Shaping an antibody interface against a DZANK-type domain

The site on this DZANK-type domain-containing protein from Bacillales posed a mixed chemical problem. It consisted mostly of loops, where hydrophobic side chains lay among charged groups and exposed backbone. A binder had to cover the greasy surfaces while offering partners to the polar atoms it took away from water.

Target sequence: MADKDELQTCVRCKYVAVKEDKYCIRCGAPLKNRCTKEKSLMHKGCYKVNKADAKFCADCGTETTFNQLGLI

Starting antibody Fv: VH: QVQLQQSGPELVKPGVSVKISCKASGYTSILYIIYWVKQRPGQGLEWIGWIVVHWGVTKYNEKFKGKATLTADTSSSTASMQLSSLTSEDSAVYFCARPGIEGVWYWGQGTSVTVSS VL: DIVLTQSPASLAVSLGQRATISCRASESLIIRGNIELNWYQQKPGQPPKLLIYRVSNLASGIPARFSGSGSRTDFTLTINPVEADDVATYYCQQLKYVSLTFGSGTKLEIK

Structure prediction before any mutation:
Amino acid sequence: MADKDELQTCVRCKYVAVKEDKYCIRCGAPLKNRCTKEKSLMHKGCYKVNKADAKFCADCGTETTFNQLGLI
Amino acid sequence: QVQLQQSGPELVKPGVSVKISCKASGYTSILYIIYWVKQRPGQGLEWIGWIVVHWGVTKYNEKFKGKATLTADTSSSTASMQLSSLTSEDSAVYFCARPGIEGVWYWGQGTSVTVSS
Amino acid sequence: DIVLTQSPASLAVSLGQRATISCRASESLIIRGNIELNWYQQKPGQPPKLLIYRVSNLASGIPARFSGSGSRTDFTLTINPVEADDVATYYCQQLKYVSLTFGSGTKLEIK
Repeated sequence: MADKDELQTCVRCKYVAVKEDKYCIRCGAPLKNRCTKEKSLMHKGCYKVNKADAKFCADCGTETTFNQLGLI
Repeated sequence: QVQLQQSGPELVKPGVSVKISCKASGYTSILYIIYWVKQRPGQGLEWIGWIVVHWGVTKYNEKFKGKATLTADTSSSTASMQLSSLTSEDSAVYFCARPGIEGVWYWGQGTSVTVSS
Repeated sequence: DIVLTQSPASLAVSLGQRATISCRASESLIIRGNIELNWYQQKPGQPPKLLIYRVSNLASGIPARFSGSGSRTDFTLTINPVEADDVATYYCQQLKYVSLTFGSGTKLEIK
């Protein structure tokens, strides 16, 4: 039951990983589709985890990691 | 067509360090992961650790923490492993290996390290 | 960590006969219907050569007399018919979670 909610699928190679993993251990792609908005002196950055198919962050509109790396 | 070319054999005295390289070629993506594996003469295969080359992120088998240090240089497509404070137990062939997207694995030719007094 | 136990440790088979090599995992290798269990052939002085990946998929350039089967914890490599070129050590290998582990090996000889 709980282990189905604790899994994630690599968008690049489809390897099924546990939710704690940050990178796919088969292909090295990131497993979370984070907002790419960078920290600055005036801002902590965004880093929101977006849906796997999102090209832009739902919170701030900045390009997502998956879009930036060409994974989507 | 993916190829992993490892550096040549090493013959060293106890107590020194060595660095083994693994250069990737025939490859179209900067996103990949390199595994390192040890094999002592007449023995099986033992995982040392892995490195995600693009990010420099590593994971080690607990047995090899303090012995092995994994690094990567994305611009030259080269992963490296440094083995420190060598003893006779470190005499082995060391392989780099890379899983492909479909679950096929590619292996380097191996680097022999011999530690002798 | 997941332990892979191979049996037998060594095996002598006549040319033209069937060889069967077993690999047992200390826990199920299934994760959401997928299994990362591979088989390798290794000859002295060479790197492991991939034979079978993901339980039963024949690697490129590997003859069809090699086959793999199994699920959960019990996996089998079959060589049928055995040829002289098959003298080698055979390893199973898994990738589940963060760890990579190999079986202890099975040495195949011709009797």

The prefixes H: and L: mark the antibody's heavy and light chains, and unprefixed residues belong to the target. Numbering runs sequentially along each chain, not by an antibody scheme. All structures and binding effects were computed, so however plausible, they remain unmeasured predictions. Each variant was compared with the parent, the best design up to that point.

Variant 1. The combination of H:P99Y, L:K96Y and L:Y97F ranked lower than the parent. H:Pro99 in CDR-H3 had rested against Arg26, while in CDR-L3, L:Tyr97 had covered Val18 and L:Lys96 had grazed Tyr15. The variant could not be placed reliably on the target, and no single edit could be blamed.

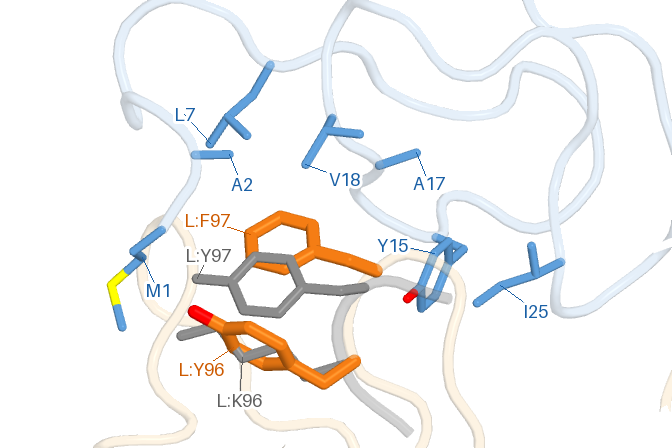
L:Y97F and L:K96Y near Tyr15 and Val18, with old side chains in gray, new ones in orange and target residues in blue. These views use one predicted model apiece and draw its polar contacts as dashes; some don't hold up in repeat predictions, and the text doesn't count them.

Variant 2. Together, H:Y35F, L:R32K and L:R54S were predicted to diminish binding. In the parent, H:Tyr35 hydrogen-bonded to the Ile25 backbone, L:Arg32 lay against Leu7 and Val16, and L:Arg54 sat near the like-charged Arg26. Losing the tyrosine hydroxyl may have outweighed any relief of repulsion, but there was no dependable model to support that reading.

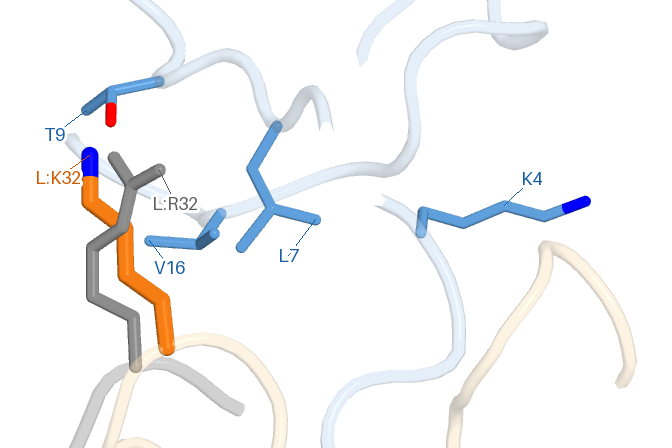
L:R32K beside Leu7, Thr9 and Val16.

Variant 3. H:Y35K, alone, ranked lower. The edit replaced the CDR-H1 tyrosine that bonded to the Ile25 backbone, and the new geometry was uncertain. Lysine can donate hydrogen bonds, but its flexible, charged tip was probably a poor substitute for a neutral hydroxyl held on a rigid ring.

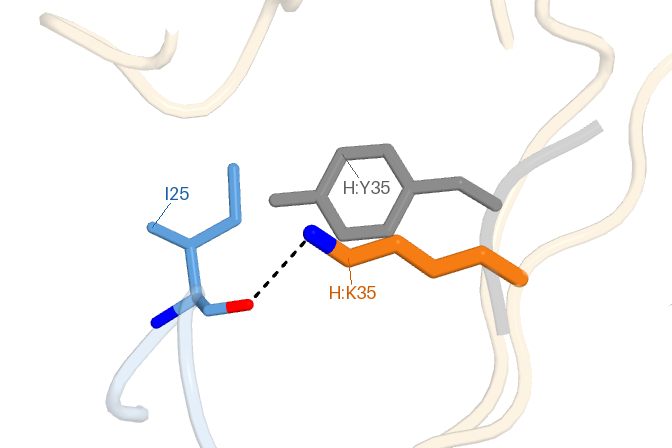
H:Y35K next to Ile25.

Variant 4. L:V98S was predicted to boost binding and was carried forward. Valine at this CDR-L3 position had only brushed Asp21 and Ile25, whereas serine formed a hydrogen bond with Asp21. The likely benefit was a polar partner for a carboxylate that had faced a nonpolar side chain.

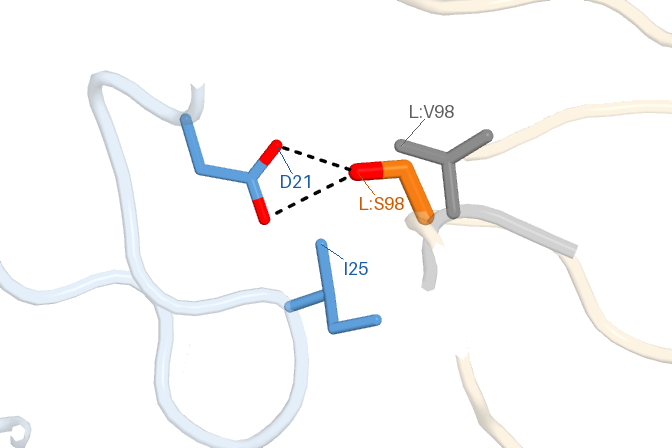
L:V98S with Asp21 and Ile25.

Variant 5. With H:V57P, the design ranked lower. Both residues at this CDR-H2 position leaned on Tyr23, and H:Ile33 even gained a contact with Gly28, so the contacts did not explain the decline. Proline restricts the backbone and removes an amide hydrogen, either of which might have strained the loop.

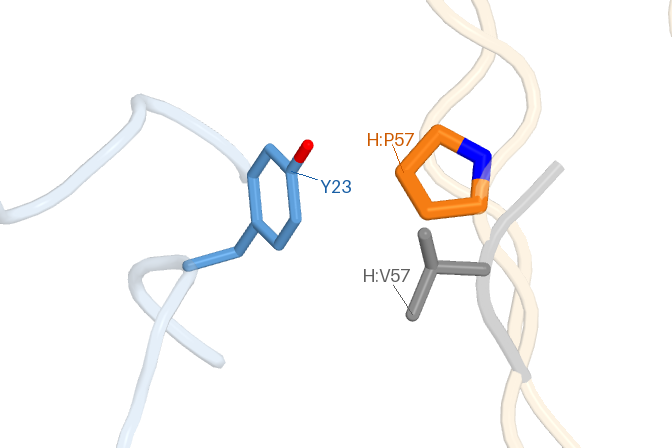
H:V57P beside Tyr23.

Variant 6. L:S98R left predicted binding about unchanged, and serine stayed. Arginine replaced the hydrogen bond to Asp21 with a salt bridge, while hydrogen bonds appeared between L:Arg32 and Thr9 and between L:Tyr97 and Tyr15. The cost of ordering and desolvating a long, charged side chain may have cancelled those gains.

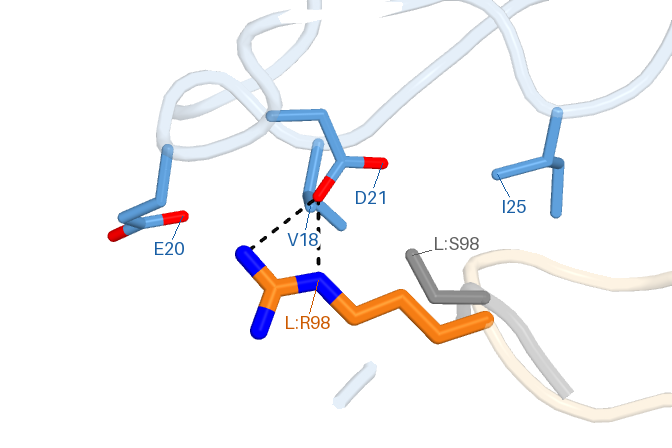
L:S98R near Glu20 and Asp21.

Variant 7. The edits H:S29T, H:G103Y and L:S98D ranked far lower as a set. H:Ser29 had bonded to Arg12, H:Gly103 had skimmed Arg26, and L:Ser98 had bonded to Asp21. No trustworthy arrangement emerged for the variant. Aspartate could have repelled Asp21, and tyrosine could have crowded CDR-H3, but neither effect was isolated.

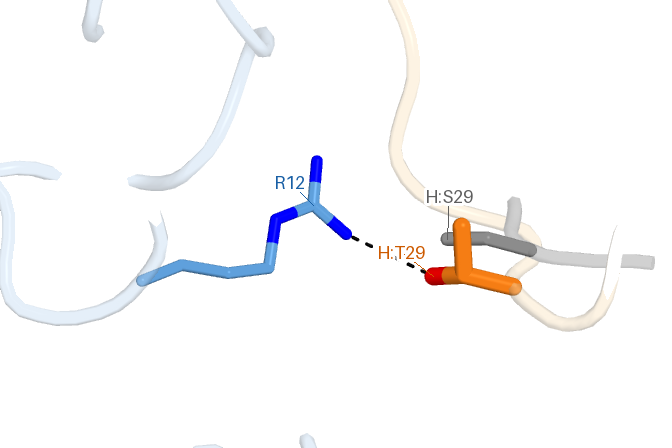
H:S29T next to Arg12.

Variant 8. Predicted binding diminished with H:S29T, H:L31I and H:G100R. H:Thr29 lost the serine's hydrogen bond to Arg12. H:Ile31 kept a backbone hydrogen bond with Arg12, but its packing shifted from Ala29 and Leu71 to Arg12, Gly28 and Leu69. H:Arg100, like the glycine, hardly reached Arg26, and H:Val52 lost touch with Tyr23. The missing bond and the added positive charge near Arg26 were both possible causes.

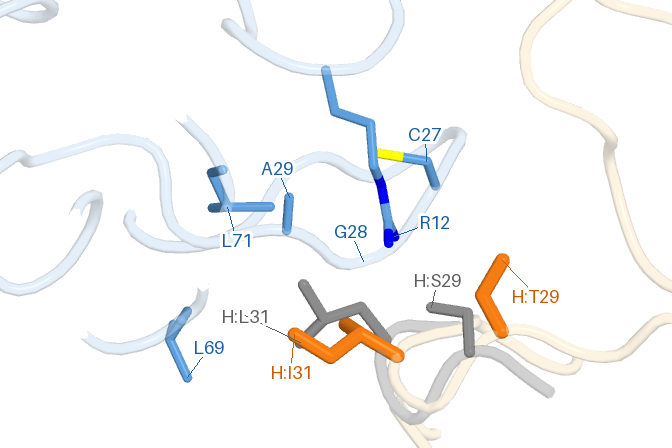
H:L31I and H:S29T among Arg12, Gly28, Ala29, Leu69 and Leu71.

Variant 9. L:I31F ranked far below the parent. This CDR-L1 isoleucine had nestled against Leu7 and Val16 on the target's strands. Phenylalanine preserved the hydrophobic character, but its larger, flat ring probably did not fit the same space, although the variant's own contacts could not be established.

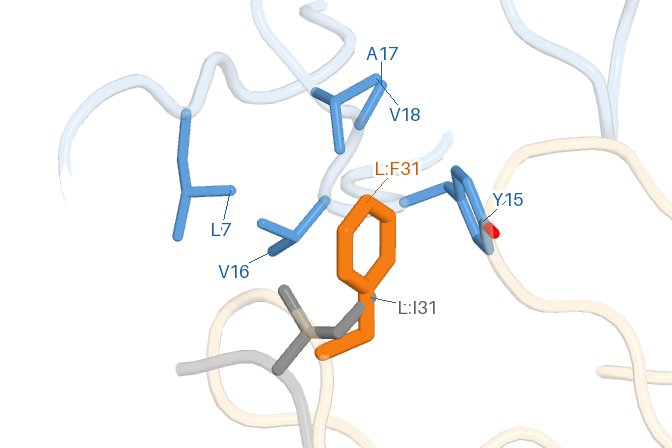
L:I31F near Leu7 and Val16, with the variant overlaid on the parent's pose.

Variant 10. L:E36M was predicted to diminish binding sharply. The CDR-L1 glutamate had lain against Tyr15 and formed a salt bridge with Arg26. The new complex was too uncertain to interpret, but neutral methionine cannot form that bridge, so Arg26 was presumably left near L:Arg54 without its countercharge.

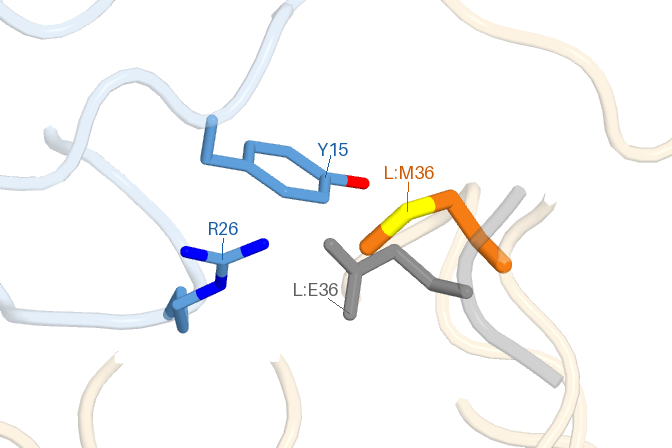
L:E36M with Tyr15 and Arg26, with the variant overlaid on the parent's pose.

Variant 11. H:I33V ranked higher, and this design became the parent. The shorter CDR-H1 side chain kept its contact with Ile25 and gave up one with Cys27. Meanwhile, H:Tyr32 gained a backbone-to-backbone hydrogen bond with Cys27, H:Leu31 met Gly28, and H:Trp55 bonded to the Gly28 backbone. In this parent, trimming one carbon may have let the neighboring residues settle against the target.

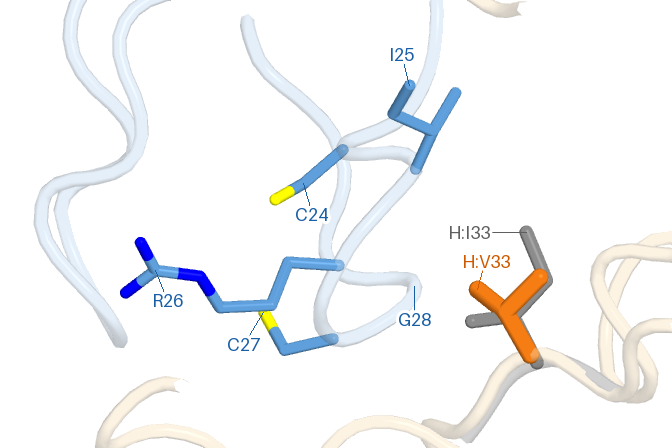
H:I33V beside Ile25, Cys27 and Gly28.

Variant 12. The H:L31A design ranked lower. Alanine preserved the backbone hydrogen bond with Arg12 and the contact with Gly28, but lacked leucine's packing against Arg12 and Ala29. The bond between H:Tyr32 and Cys27 also disappeared, suggesting that leucine's bulk helped to seat CDR-H1.

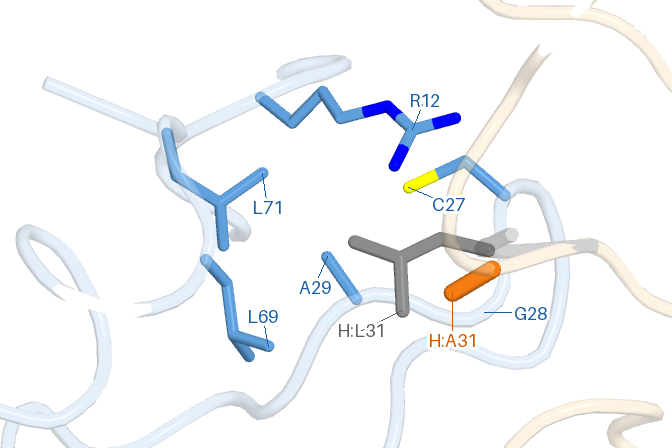
H:L31A near Arg12, Gly28 and Ala29.

Variant 13. H:S29W greatly diminished predicted binding. Tryptophan traded the hydrogen bond to Arg12 for packing against Arg12, Leu69 and Leu71, and the light chain gained contacts with Tyr15. However, H:Leu31 parted from Ala29, H:Val52 parted from Gly28, and H:Tyr32 lost its bond to Cys27. The large ring seemed to cover new surface at the expense of the heavy chain's existing fit.

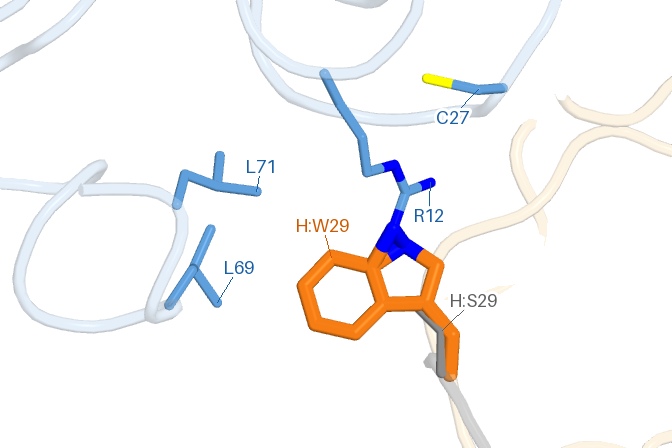
H:S29W with Arg12, Leu69 and Leu71.

Variant 14. Made together, H:W55A, H:G100D and L:K96Q were predicted to boost binding, and all three were kept. In CDR-H2, H:Ala55 still touched Tyr23 but gave up Pro30, Leu69 and the bond to the Gly28 backbone. H:His54 gained contact with Tyr23, while H:Leu31 left Gly28. H:Asp100 and L:Gln96, like their predecessors, only grazed Arg26 and Tyr15, respectively. A less positive surface may have suited Arg26, but the contacts offered no clear explanation, and no edit could be credited alone.

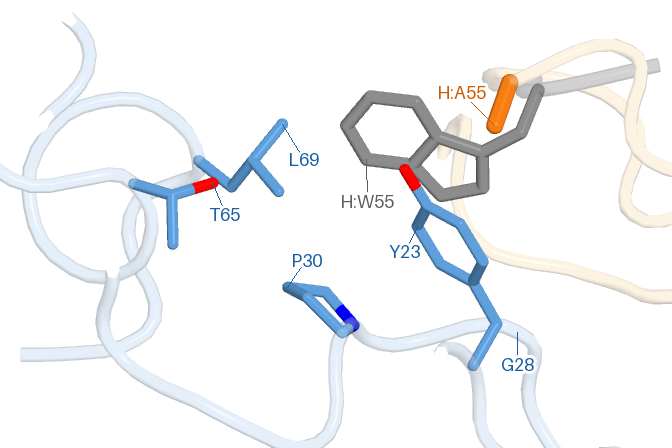
H:W55A among Tyr23, Gly28, Pro30 and Leu69.

Variant 15. L:R32L ranked about level with the parent and was not kept. Leucine covered Leu7 and Val16 as arginine had, and L:Leu95 added a contact with Tyr15. This CDR-L1 position appeared to rely on its hydrocarbon portion more than on its charge.

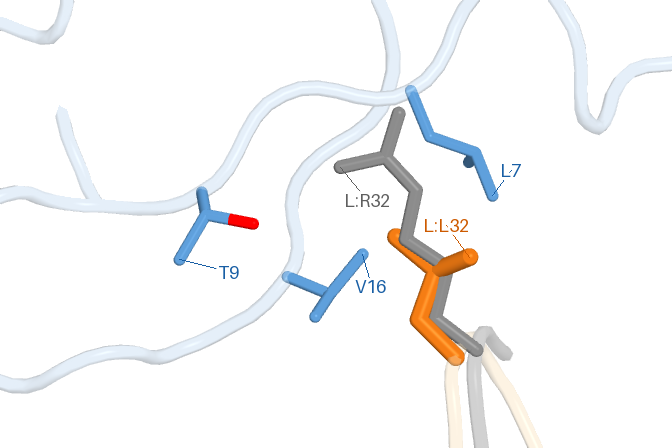
L:R32L beside Leu7 and Val16.

Variant 16. H:V33I made little difference to predicted binding, so valine remained. Isoleucine held on to Ile25 and regained Cys27, while H:Leu31 lost Ala29. Valine's earlier advantage thus seemed to depend on its surroundings, which had changed with variant 14.

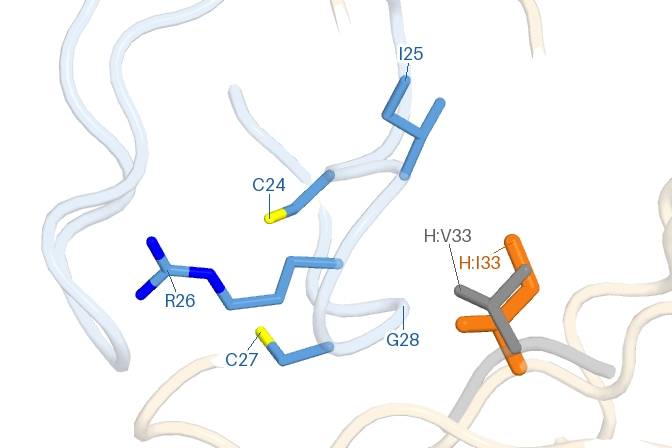
H:V33I next to Ile25 and Cys27.

The best design overall was variant 14, which carried H:I33V, H:W55A, H:G100D, L:K96Q and L:V98S. It ranked far higher than the starting Fv, and its interface was predicted with moderate confidence.

Final sequence: VH: QVQLQQSGPELVKPGVSVKISCKASGYTSILYVIYWVKQRPGQGLEWIGWIVVHAGVTKYNEKFKGKATLTADTSSSTASMQLSSLTSEDSAVYFCARPDIEGVWYWGQGTSVTVSS VL: DIVLTQSPASLAVSLGQRATISCRASESLIIRGNIELNWYQQKPGQPPKLLIYRVSNLASGIPARFSGSGSRTDFTLTINPVEADDVATYYCQQLQYSSLTFGSGTKLEIK

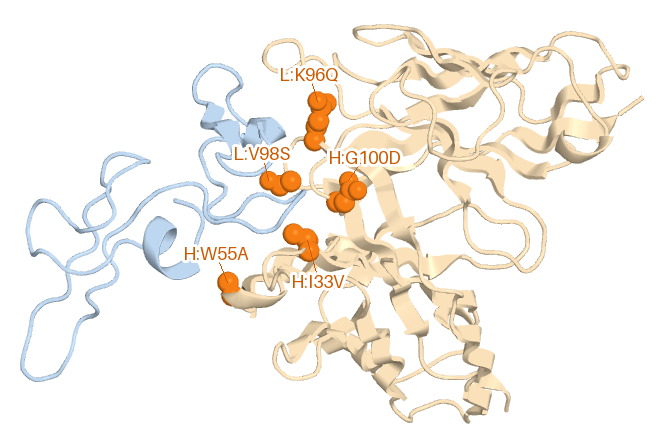
The whole final complex, with the target in pale blue, the binder in pale orange and side chains that differ from the start as orange spheres.

Against this target, the predictions favored well-placed polar partners. These were an acid at L:36 for Arg26, a small serine at H:29 for Arg12, a tyrosine at H:35 for the Ile25 backbone, and a hydrogen-bond donor at L:98 for Asp21, where serine and arginine served about equally. Backbone hydrogen bonds further tied H:Leu31 to Arg12, H:Tyr32 to Cys27, H:Ile101 to Arg26 and L:Leu95 to Tyr15.

Around these bonds, the models preferred aliphatic side chains of moderate size: isoleucine at L:31 against Leu7 and Val16, leucine at H:31 near Arg12 and Ala29, and valine or isoleucine at H:33, which shared Ile25 with H:Trp50. L:32 accepted either arginine or leucine, and CDR-H2 covered Tyr23 without a large ring at H:55, at least alongside the two edits that made the binder less positive. The predictions argued against bulky aromatics at H:29 and L:31, alanine at H:31, lysine at H:35, proline at H:57 and loss of the acid at L:36. Matching shape and polarity counted for more than simply adding contacts.